Side-chain replacements in an antibody Fv against a sigma 54 modulation protein

The target was the sigma 54 modulation protein / S30EA ribosomal protein from Planctomycetota, possibly a single domain of it: MAISVHARGIRMTESLKSWVETKLESAVSRLGHRGQSVRVLLFDENGPNRGGEDKACRVVVRMARNETLVVEDKDVHIHALVDRVCDRIALAIDRRAERRRAHR

The starting antibody Fv was: VH: QVHLVQSGSELKKPGASVKVSCKASGYTITKHNIKWVRQAPGQGLEWMGWIRTKTGEPAYAQGFTGRFVFSLDTSVDTAFLEISSLKTEDTGIYYCATSGPIDKDSDDNNLFALNVWGRGTLVTVSS VL: QSVLTQPPSASGTPGQSVNISCSGSSSNILENFVYWYQQLPGTAPKLLIYRNNNRPSGVPDRFSGSKSDTSASLAISGLRSEDEADYYCATTDGFSIDTLFGGGTKLTVL

Structure prediction before any mutation:
């Protein structure tokens, strides 16, 4: 499963990119071969009046038959942001698996 | 209460310039980026671009990279749209908008929904 | 380059239901959230639906959004004369953070 990480207005170091890739790999692991790709966009959200820059994250998980899962979030702390997005992705994957079983 | 207060209607001749304002009220303008949307008479909504209110850095949609200038004065919480060398096809309503909190709860992660709109500024360009 | 296609008009009678479609592509609707805006005559647009199917406070539950594949739909049940307005779908495109609007649908309540 291909994972691509992109940034706009945020410094993307190799260590941050690798850390994000590792977190996303873990979060989507339950899809196994059903997952096709994961795209991550990290960008600077305007909101410094709480003592920091707001970071934003959009993750798109693409699956077979044009199924997609999109999660967006923001935080002042980039690592907390990615952790929370990954938790939401894992939860959404479990909910889709439940709906698939019920549909059959 | 988050509001965007836009300046009043403008009547201009071709070749003139216009500068419309968008004042943030109830919040500090650097908290949310300002987006600009045009609507020609009888037409749909057209994305013009946005200005990063933290830095004053504009981003223009294709087709708006010439005569259109977004600017910011944070000392009066006001964003501006300036259109130079006006043409009759520039006639329309110019809205400013922002993506602020949608609901009271802290679960607000609104990045792209335009939930706060100015009333619009009608710019009429005729000879 | 991307285009969101809406029917230019729709109609219904009071009490009925109507669906307004929004057709896009894999680079926009499939991979990004969809938003809907209502524009009453002579007024600014108002956010109606965000992130595919959520209603802000103050929007009646007879408005609902859905998304499947590269298409989205706004459903309005219990149609009222005050629902007569223009309706726009919107999304982002690819890695862009710019908004892409549909052409709009004029809803007439007969």
């Amino acid at each position: 499963m291909a994972i691509s990480v992109h940034a706009r207005g945020i410094r993307m170091t190799e260590s941050l990119k690798s850390w994000v890739e590792t977190k996303l790999e873990s979060a989507v692991s339950r899809l196994g071969h059903r997952g096709q790709s994961v795209r991550v966009l990290l960008f600077d959200e305007n909101g410094p009046n709480r003592g920091g820059e707001d970071k934003a994250c959009r993750v798109v998980v693409r699956m077979a038959r044009n199924e997609t899962l999109v999660v967006e979030d923001k935080d002042v702390h980039i690592h907390a942001l990615v952790d929370r997005v990954c938790d939401r992705i894992a939860l959404a994957i479990d909910r889709r698996a439940e709906r698939r079983r019920a549909h059959r | 209460q988050v509001h965007l207060v836009q300046s009043g209607s403008e009547l201009k001749k071709p070749g003139a310039s216009v500068k419309v304002s968008c004042k943030a009220s109830g919040y500090t303008i650097t908290k949310h980026n300002i987006k600009w949307v045009r609507q020609a008479p009888g037409q749909g909504l057209e994305w013009m671009g946005w200005i990063r209110t933290k830095t004053g850095e504009p981003a223009y949609a294709q087709g708006f990279t010439g005569r259109f200038v977004f600017s910011l004065d944070t000392s009066v919480d006001t964003a501006f749209l300036e259109i130079s060398s006006l043409k009759t096809e520039d006639t329309g309503i110019y809205y400013c908008a922002t993506s602020g909190p949608i609901d009271k709860d802290s679960d607000d992660n609104n990045l792209f929904a335009l939930n706060v709109w100015g009333r619009g500024t009608l710019v009429t360009v005729s000879s | 380059q991307s285009v969101l296609t809406q029917p230019p008009s729709a109609s219904g009678t009071p009490g009925q239901s109507v669906n307004i479609s929004c057709s896009g592509s894999s680079s926009n609707i499939l991979e990004n959230f969809v938003y809907w805006y209502q524009q009453l005559p002579g007024t600014a647009p108002k956010l109606l639906i965000y992130r595919n199917n959520n209603r802000p406070s103050g929007v009646p539950d007879r408005f609902s959004g859905s998304k499947s594949d590269t298409s989205a739909s706004l459903a309005i049940s219990g149609l009222r004369s005050e629902d007569e307005a223009d309706y726009y779908c919107a999304t982002t495109d690819g890695f862009s953070i710019d908004t892409l609007f549909g052409g709009g649908t004029k809803l007439t309540v007969l």

Numbering is sequential along each chain. The prefixes H: and L: mark the antibody's heavy and light chains, and residues without a prefix belong to the target. All structures and binding effects described here were computed, and none was measured.

The site comprised a strand surface, where F43, A56, V60 and V70 lay among charged side chains, and an adjoining loop beginning at D44. At the start, H:R52 formed a salt bridge with D44, while H:N33 and H:T53 hydrogen-bonded to N46. From CDR-H3, H:L111 lay against E45, A56, E72 and K74, and H:F112 against F43 and E72. In the light chain, L:E31 paired with R39 and R62, and L:I97 rested on F43. Each design was made from, and compared with, the best one so far, called the working design.

The first design combined N to S at position H:109 with T to L at L:92, and it ranked lower. Residue H:109 made only slight contact before and after. In CDR-L3, L:T92 had hydrogen-bonded to R58, which a leucine side chain cannot do. That loss may have mattered, as may a new close approach between the positive charges of L:R51 and R88.

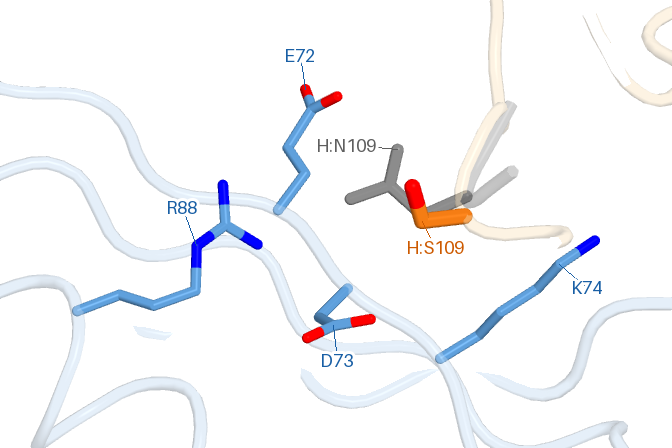
N to S at H:109 beside E72, D73, K74 and R88, with the old side chain gray, the new one orange and target residues blue. In every panel, a dashed line is a polar contact in that particular model; only those that persist from model to model count as bonds in the text.

Next came T to S at H:30, K to Q at H:31, N to K at H:109 and F to R at H:112. The predicted effect was strongly negative, and no reliable complex emerged. The first three residues had only grazed the target, whereas H:F112 had covered F43. Putting a charge in place of that ring was a plausible cause, though it was not tested alone.

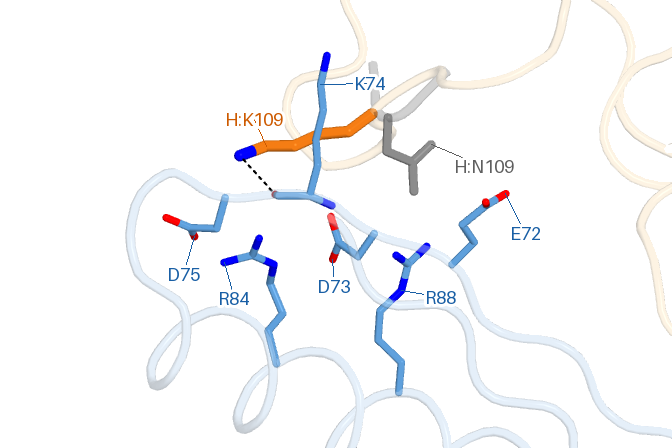
N to K at H:109, with E72, D73, K74, R84 and R88.

Replacing N with D at H:110, L with R at L:30, F with V at L:33 and Y with W at L:35 was predicted to be harmless, leaving the rank about level. H:D110 sat near the similarly charged E72. L:R30 gave up the leucine's hold on N66 and T68 to lie against another arginine, R62, and L:V33 lost the ring's packing on V70 and E72. L:W35 remained peripheral. New hydrogen bonds from the H:L111 backbone to E72 and from L:E31 to S37 may have compensated. The working design was unchanged.

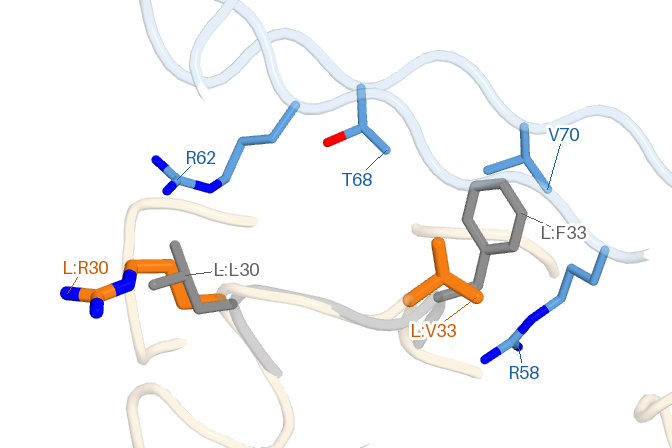
L to R at L:30 and F to V at L:33 near R58, R62, T68 and V70, with the old binder laid onto the new pose.

A design with N to D at H:33, R to N at H:52, D to G at H:108 and N to Y at H:109 was a poorer predicted binder. H:D33 kept a hydrogen bond to N46, H:G108 stayed marginal, and H:Y109 gained packing on D73 and K74. However, the short, neutral H:N52 lost both the salt bridge and the hydrogen bond to D44, which probably outweighed that gain.

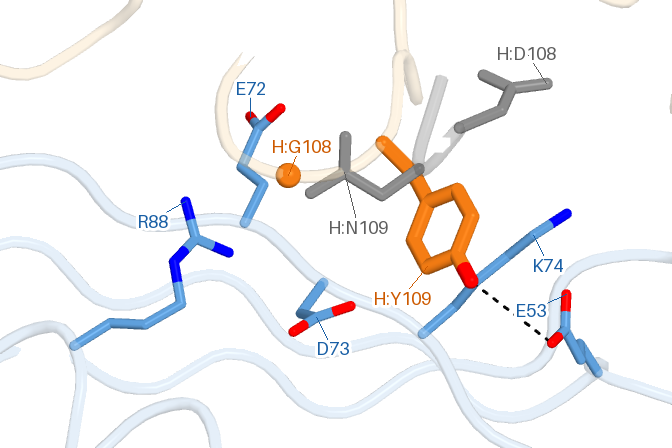
N to Y at H:109 and D to G at H:108, with E53, E72, D73, K74 and R88.

With K to G at H:31, H to Y at H:32, S to D at H:106 and F to M at L:95, the design ranked higher. In CDR-H1, H:Y32 settled against P48, a favorable pairing of aromatic and proline rings, where histidine had only brushed N46. The flexible L:M95 lay along H6, R39 and L41, whereas phenylalanine had scarcely reached the target. H:G31 made little contact and H:D106 none that lasted, so the new packing was the likelier explanation. All four replacements entered the working design.

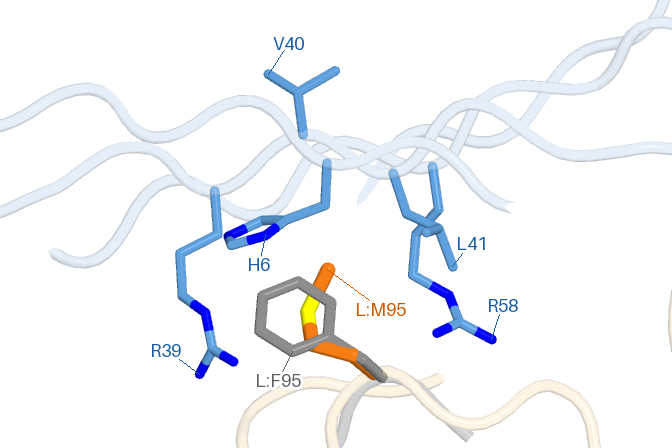
F to M at L:95, with H6, R39, V40, L41 and R58.

R to Q at H:52, together with D to N at H:107, was predicted to be harmful. The arginine had paired with D44 and by now also hydrogen-bonded to N46, while glutamine only skimmed them. Hydrogen bonds from H:K54 to G52 and from L:S96 to R58 disappeared too. Since H:107 had no stable contact in either form, removing the positive partner of D44 seemed the main cost.

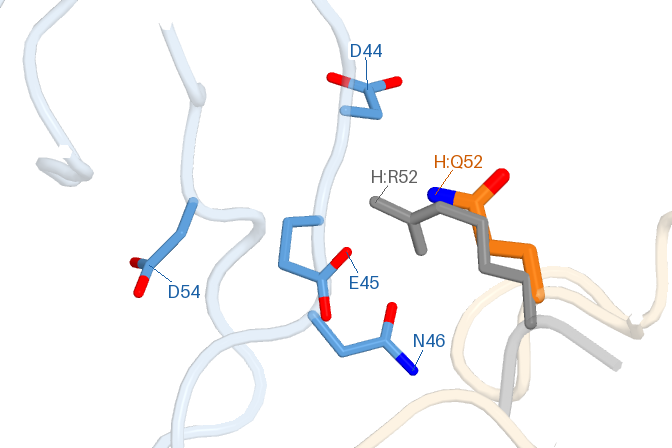
R to Q at H:52, with D44, E45, N46 and D54.

The following design carried Y to W at H:32, L to A at L:30, Y to L at L:35 and S to G at L:96, and ranked far lower. It changed the ring on P48, shortened the side chain on N66 and T68, and probably loosened a backbone that had bonded to R58. L:Y35 had contributed little contact. Without a dependable pose, these effects could not be separated.

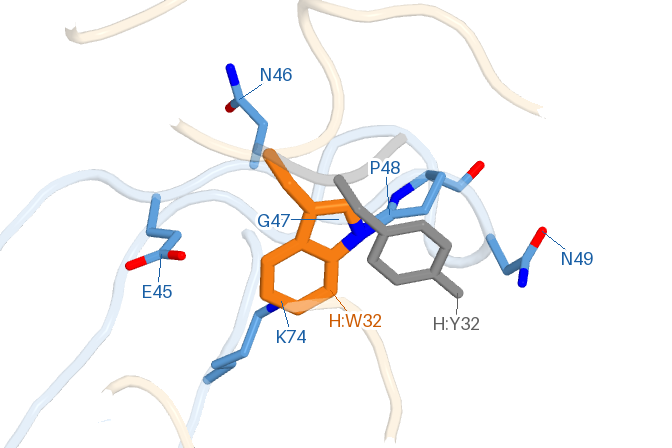
Y to W at H:32, with E45 through N49 and K74.

D to T at H:108, L to P at H:111, L to S at L:30 and N to D at L:32 gave a much poorer predicted binder, with no credible docking. H:D108 had been at the margin, but both leucines had packed against the target and L:N32 had bonded to R58. Proline lacks leucine's reach and restricts the backbone, making H:111 a reasonable suspect.

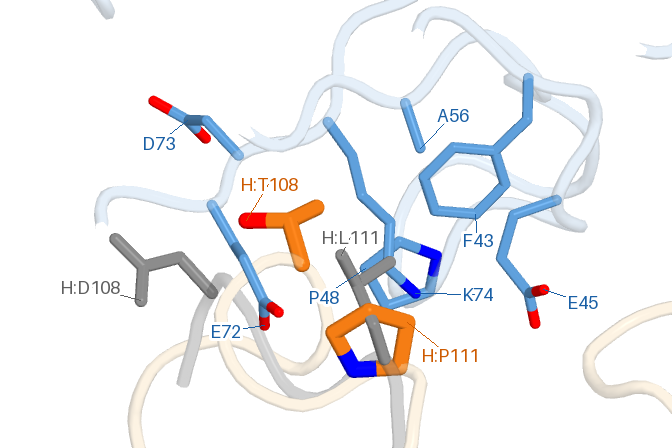
L to P at H:111 and D to T at H:108 near F43, E45, A56, E72 and K74, with the variant laid onto the earlier pose.

For N to T at H:109 with I to G at L:97, the predicted effect was strongly negative. The complex could not be placed with confidence. H:N109 had touched the target only lightly, while L:I97 had packed on F43. Glycine offers no side chain to cover that ring and may also have destabilized CDR-L3.

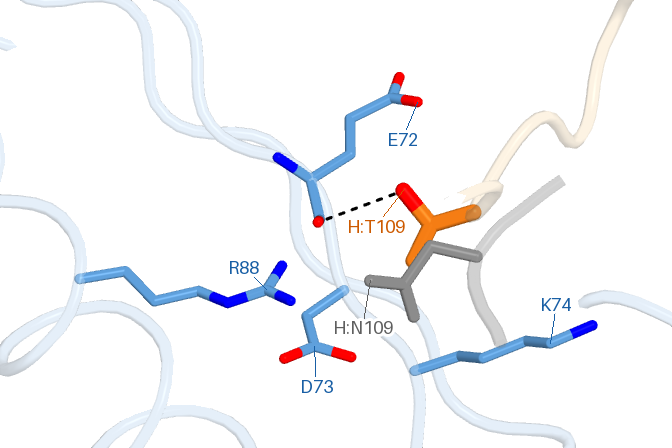
N to T at H:109, with E72, D73, K74 and R88.

Pairing Y to V at H:32 with S to Y at L:96 lowered the rank. Valine no longer reached P48, and L:Y96 exchanged the backbone hydrogen bond to R58 for a faint contact with R8. H:K54 also let go of N46 and G52, and H:F112 of R58, so the loss could have arisen on either chain.

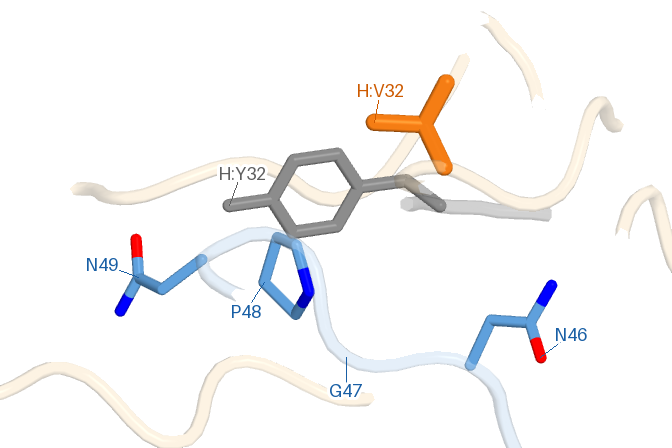
Y to V at H:32, with N46, G47, P48 and N49.

Y to I at H:32 and L to V at H:111 together were predicted to be harmful. Isoleucine, like valine, missed P48. The shorter H:V111 packed on F43 and A56 but gave up E45, E72 and K74. New contacts from H:N109 to D73 and K74 and from L:M95 to V40 apparently did not make up the difference.

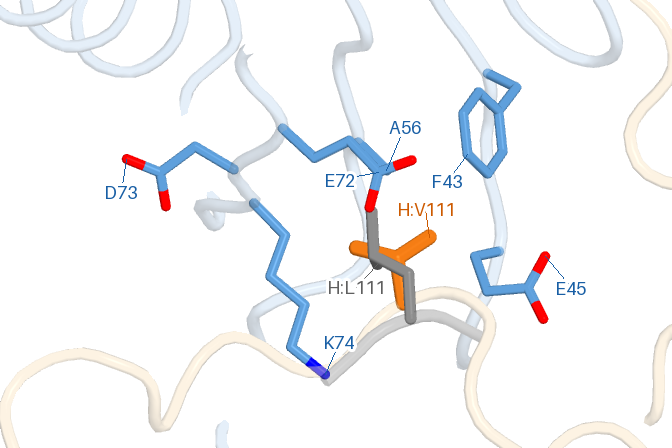
L to V at H:111, with F43, E45, A56, E72, D73 and K74.

Another design joined R to T at H:52, D to G at H:108, L to I at H:111 and F to N at H:112. It ranked far lower and yielded no trustworthy pose. Besides changing the peripheral H:108, it removed the charge facing D44, reshaped the side chain on A56 and made the one on F43 small and polar. Any of these could have contributed.

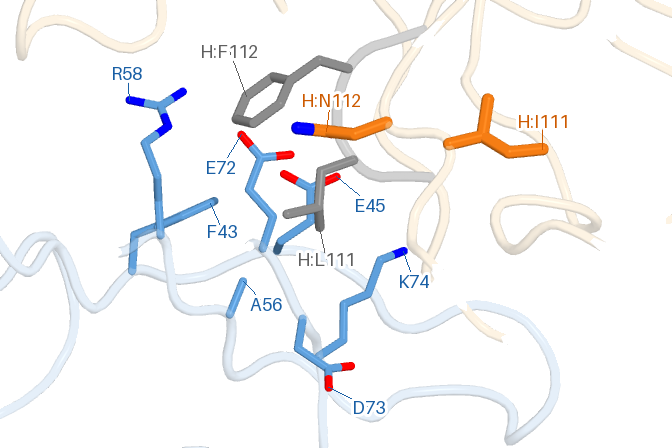
L to I at H:111 and F to N at H:112 near F43, A56, R58, E72 and K74, with the variant laid onto the earlier pose.

The predicted effect of P to Y at H:101 with D to L at H:108 was negative. Both original residues had been at the fringe, and neither replacement found a firm contact. H:L111 even gained packing on F43, and L:M95 on V40. The contacts did not explain this result, although losing proline may have relaxed CDR-H3.

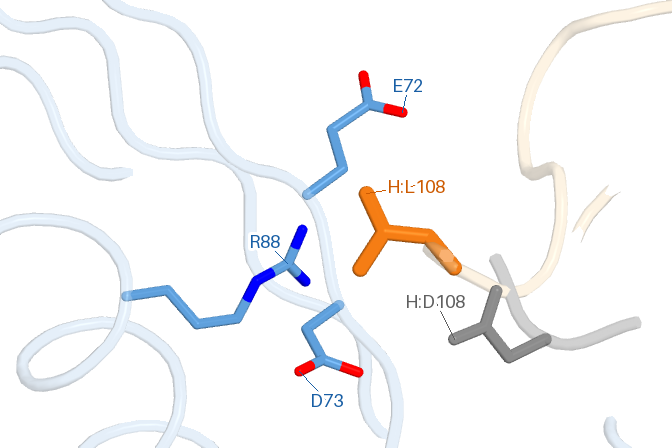
D to L at H:108 near E72, D73 and R88, with the old binder laid onto the new pose.

W to R at H:50 combined with R to Q at H:52 produced a better predicted binder. Tryptophan had made no lasting contact, but H:R50 took over the salt bridge to D44, and H:Q52 hydrogen-bonded to D44 and N46. H:N33 gained a bond to the D44 backbone and H:K35 paired with E45, although H:F112 and L:T92 lost contact with R58. The same glutamine had appeared in a lower-ranking design without H:R50, suggesting that it suited this loop when a neighbor supplied the charge. Both replacements joined the working design.

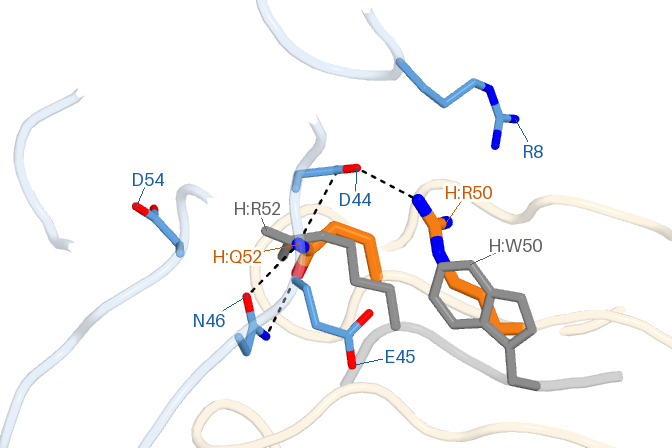
W to R at H:50 and R to Q at H:52, with R8, D44, E45, N46 and D54.

Y to F at H:32, N to D at H:109, F to V at H:112 and L:33 changed from F to N were together predicted to be very harmful. No convincing complex formed. H:32 kept a ring, but aromatic packing on F43, V70 and E72 was given up. H:N109 had been bonding to D73, which aspartate would tend to repel. The individual costs remained unknown.

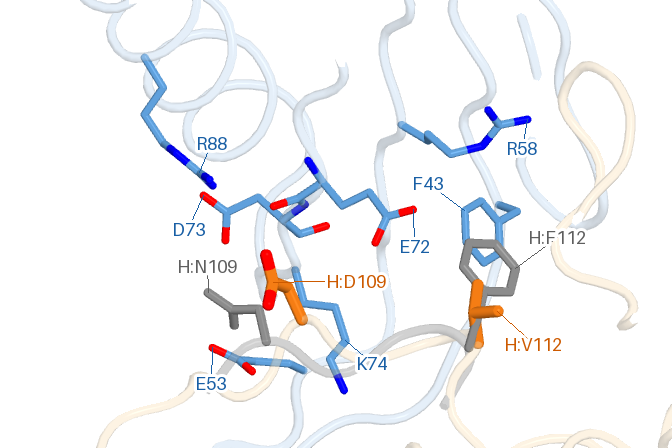
N to D at H:109 and F to V at H:112 near F43, E72, D73 and K74, with the variant laid onto the earlier pose.

S to T at H:99 with Y to R at L:35 ranked higher. H:T99 only brushed E45 and K74, and L:R35 lost the tyrosine's slight contact with E72, so direct contacts did not explain the gain. Elsewhere, H:D108 bonded to N49 and paired with the target's R50, and H:Q52 reached the D44 backbone, perhaps through a shift in the antibody loops. Both replacements were kept.

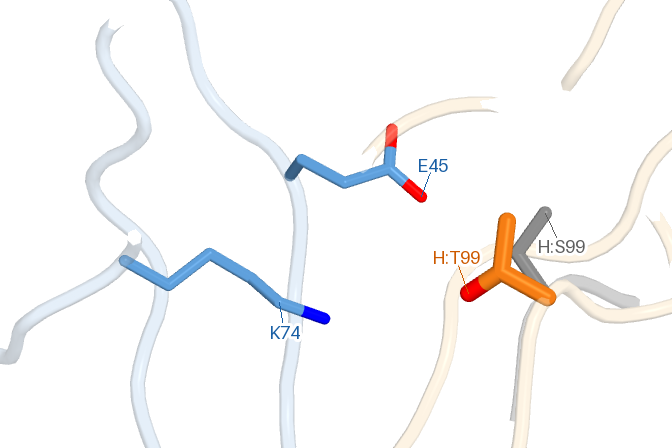
S to T at H:99, with E45 and K74.

This last working design was the best overall, ranking far higher than the start with a confidently predicted interface: VH: QVHLVQSGSELKKPGASVKVSCKASGYTITGYNIKWVRQAPGQGLEWMGRIQTKTGEPAYAQGFTGRFVFSLDTSVDTAFLEISSLKTEDTGIYYCATTGPIDKDDDDNNLFALNVWGRGTLVTVSS VL: QSVLTQPPSASGTPGQSVNISCSGSSSNILENFVRWYQQLPGTAPKLLIYRNNNRPSGVPDRFSGSKSDTSASLAISGLRSEDEADYYCATTDGMSIDTLFGGGTKLTVL

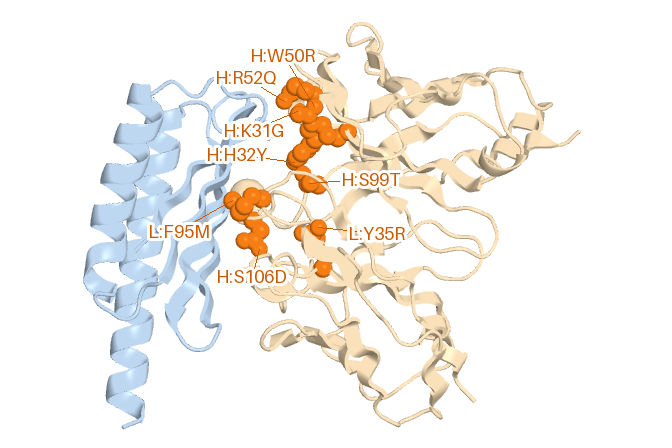
The whole final complex, with the target pale blue, the binder pale orange and side chains that differ from the start as orange spheres.

Because replacements always came in groups, preferences at single positions remained inferences. On the target's loop, the predictions favored positive partners for D44 and E45, supplied by H:R50 and H:K35, and hydrogen-bonding side chains around N46 at H:33, H:52 and H:53. P48 was best served by tyrosine at H:32.

On the strands, they favored hydrophobic cover of F43 and A56 from H:L111, H:F112 and L:I97, and methionine at L:95 along H6, R39 and L41. The best design also kept the acidic L:E31 between R39 and R62, and L:N32 bonded to R58. Packing by L:L30 and L:F33 persisted but appeared more replaceable. The changes to avoid, by these predictions, were leaving D44 without a positive partner, putting a branched aliphatic residue at H:32, and shrinking or adding polarity to the side chains over F43 and A56.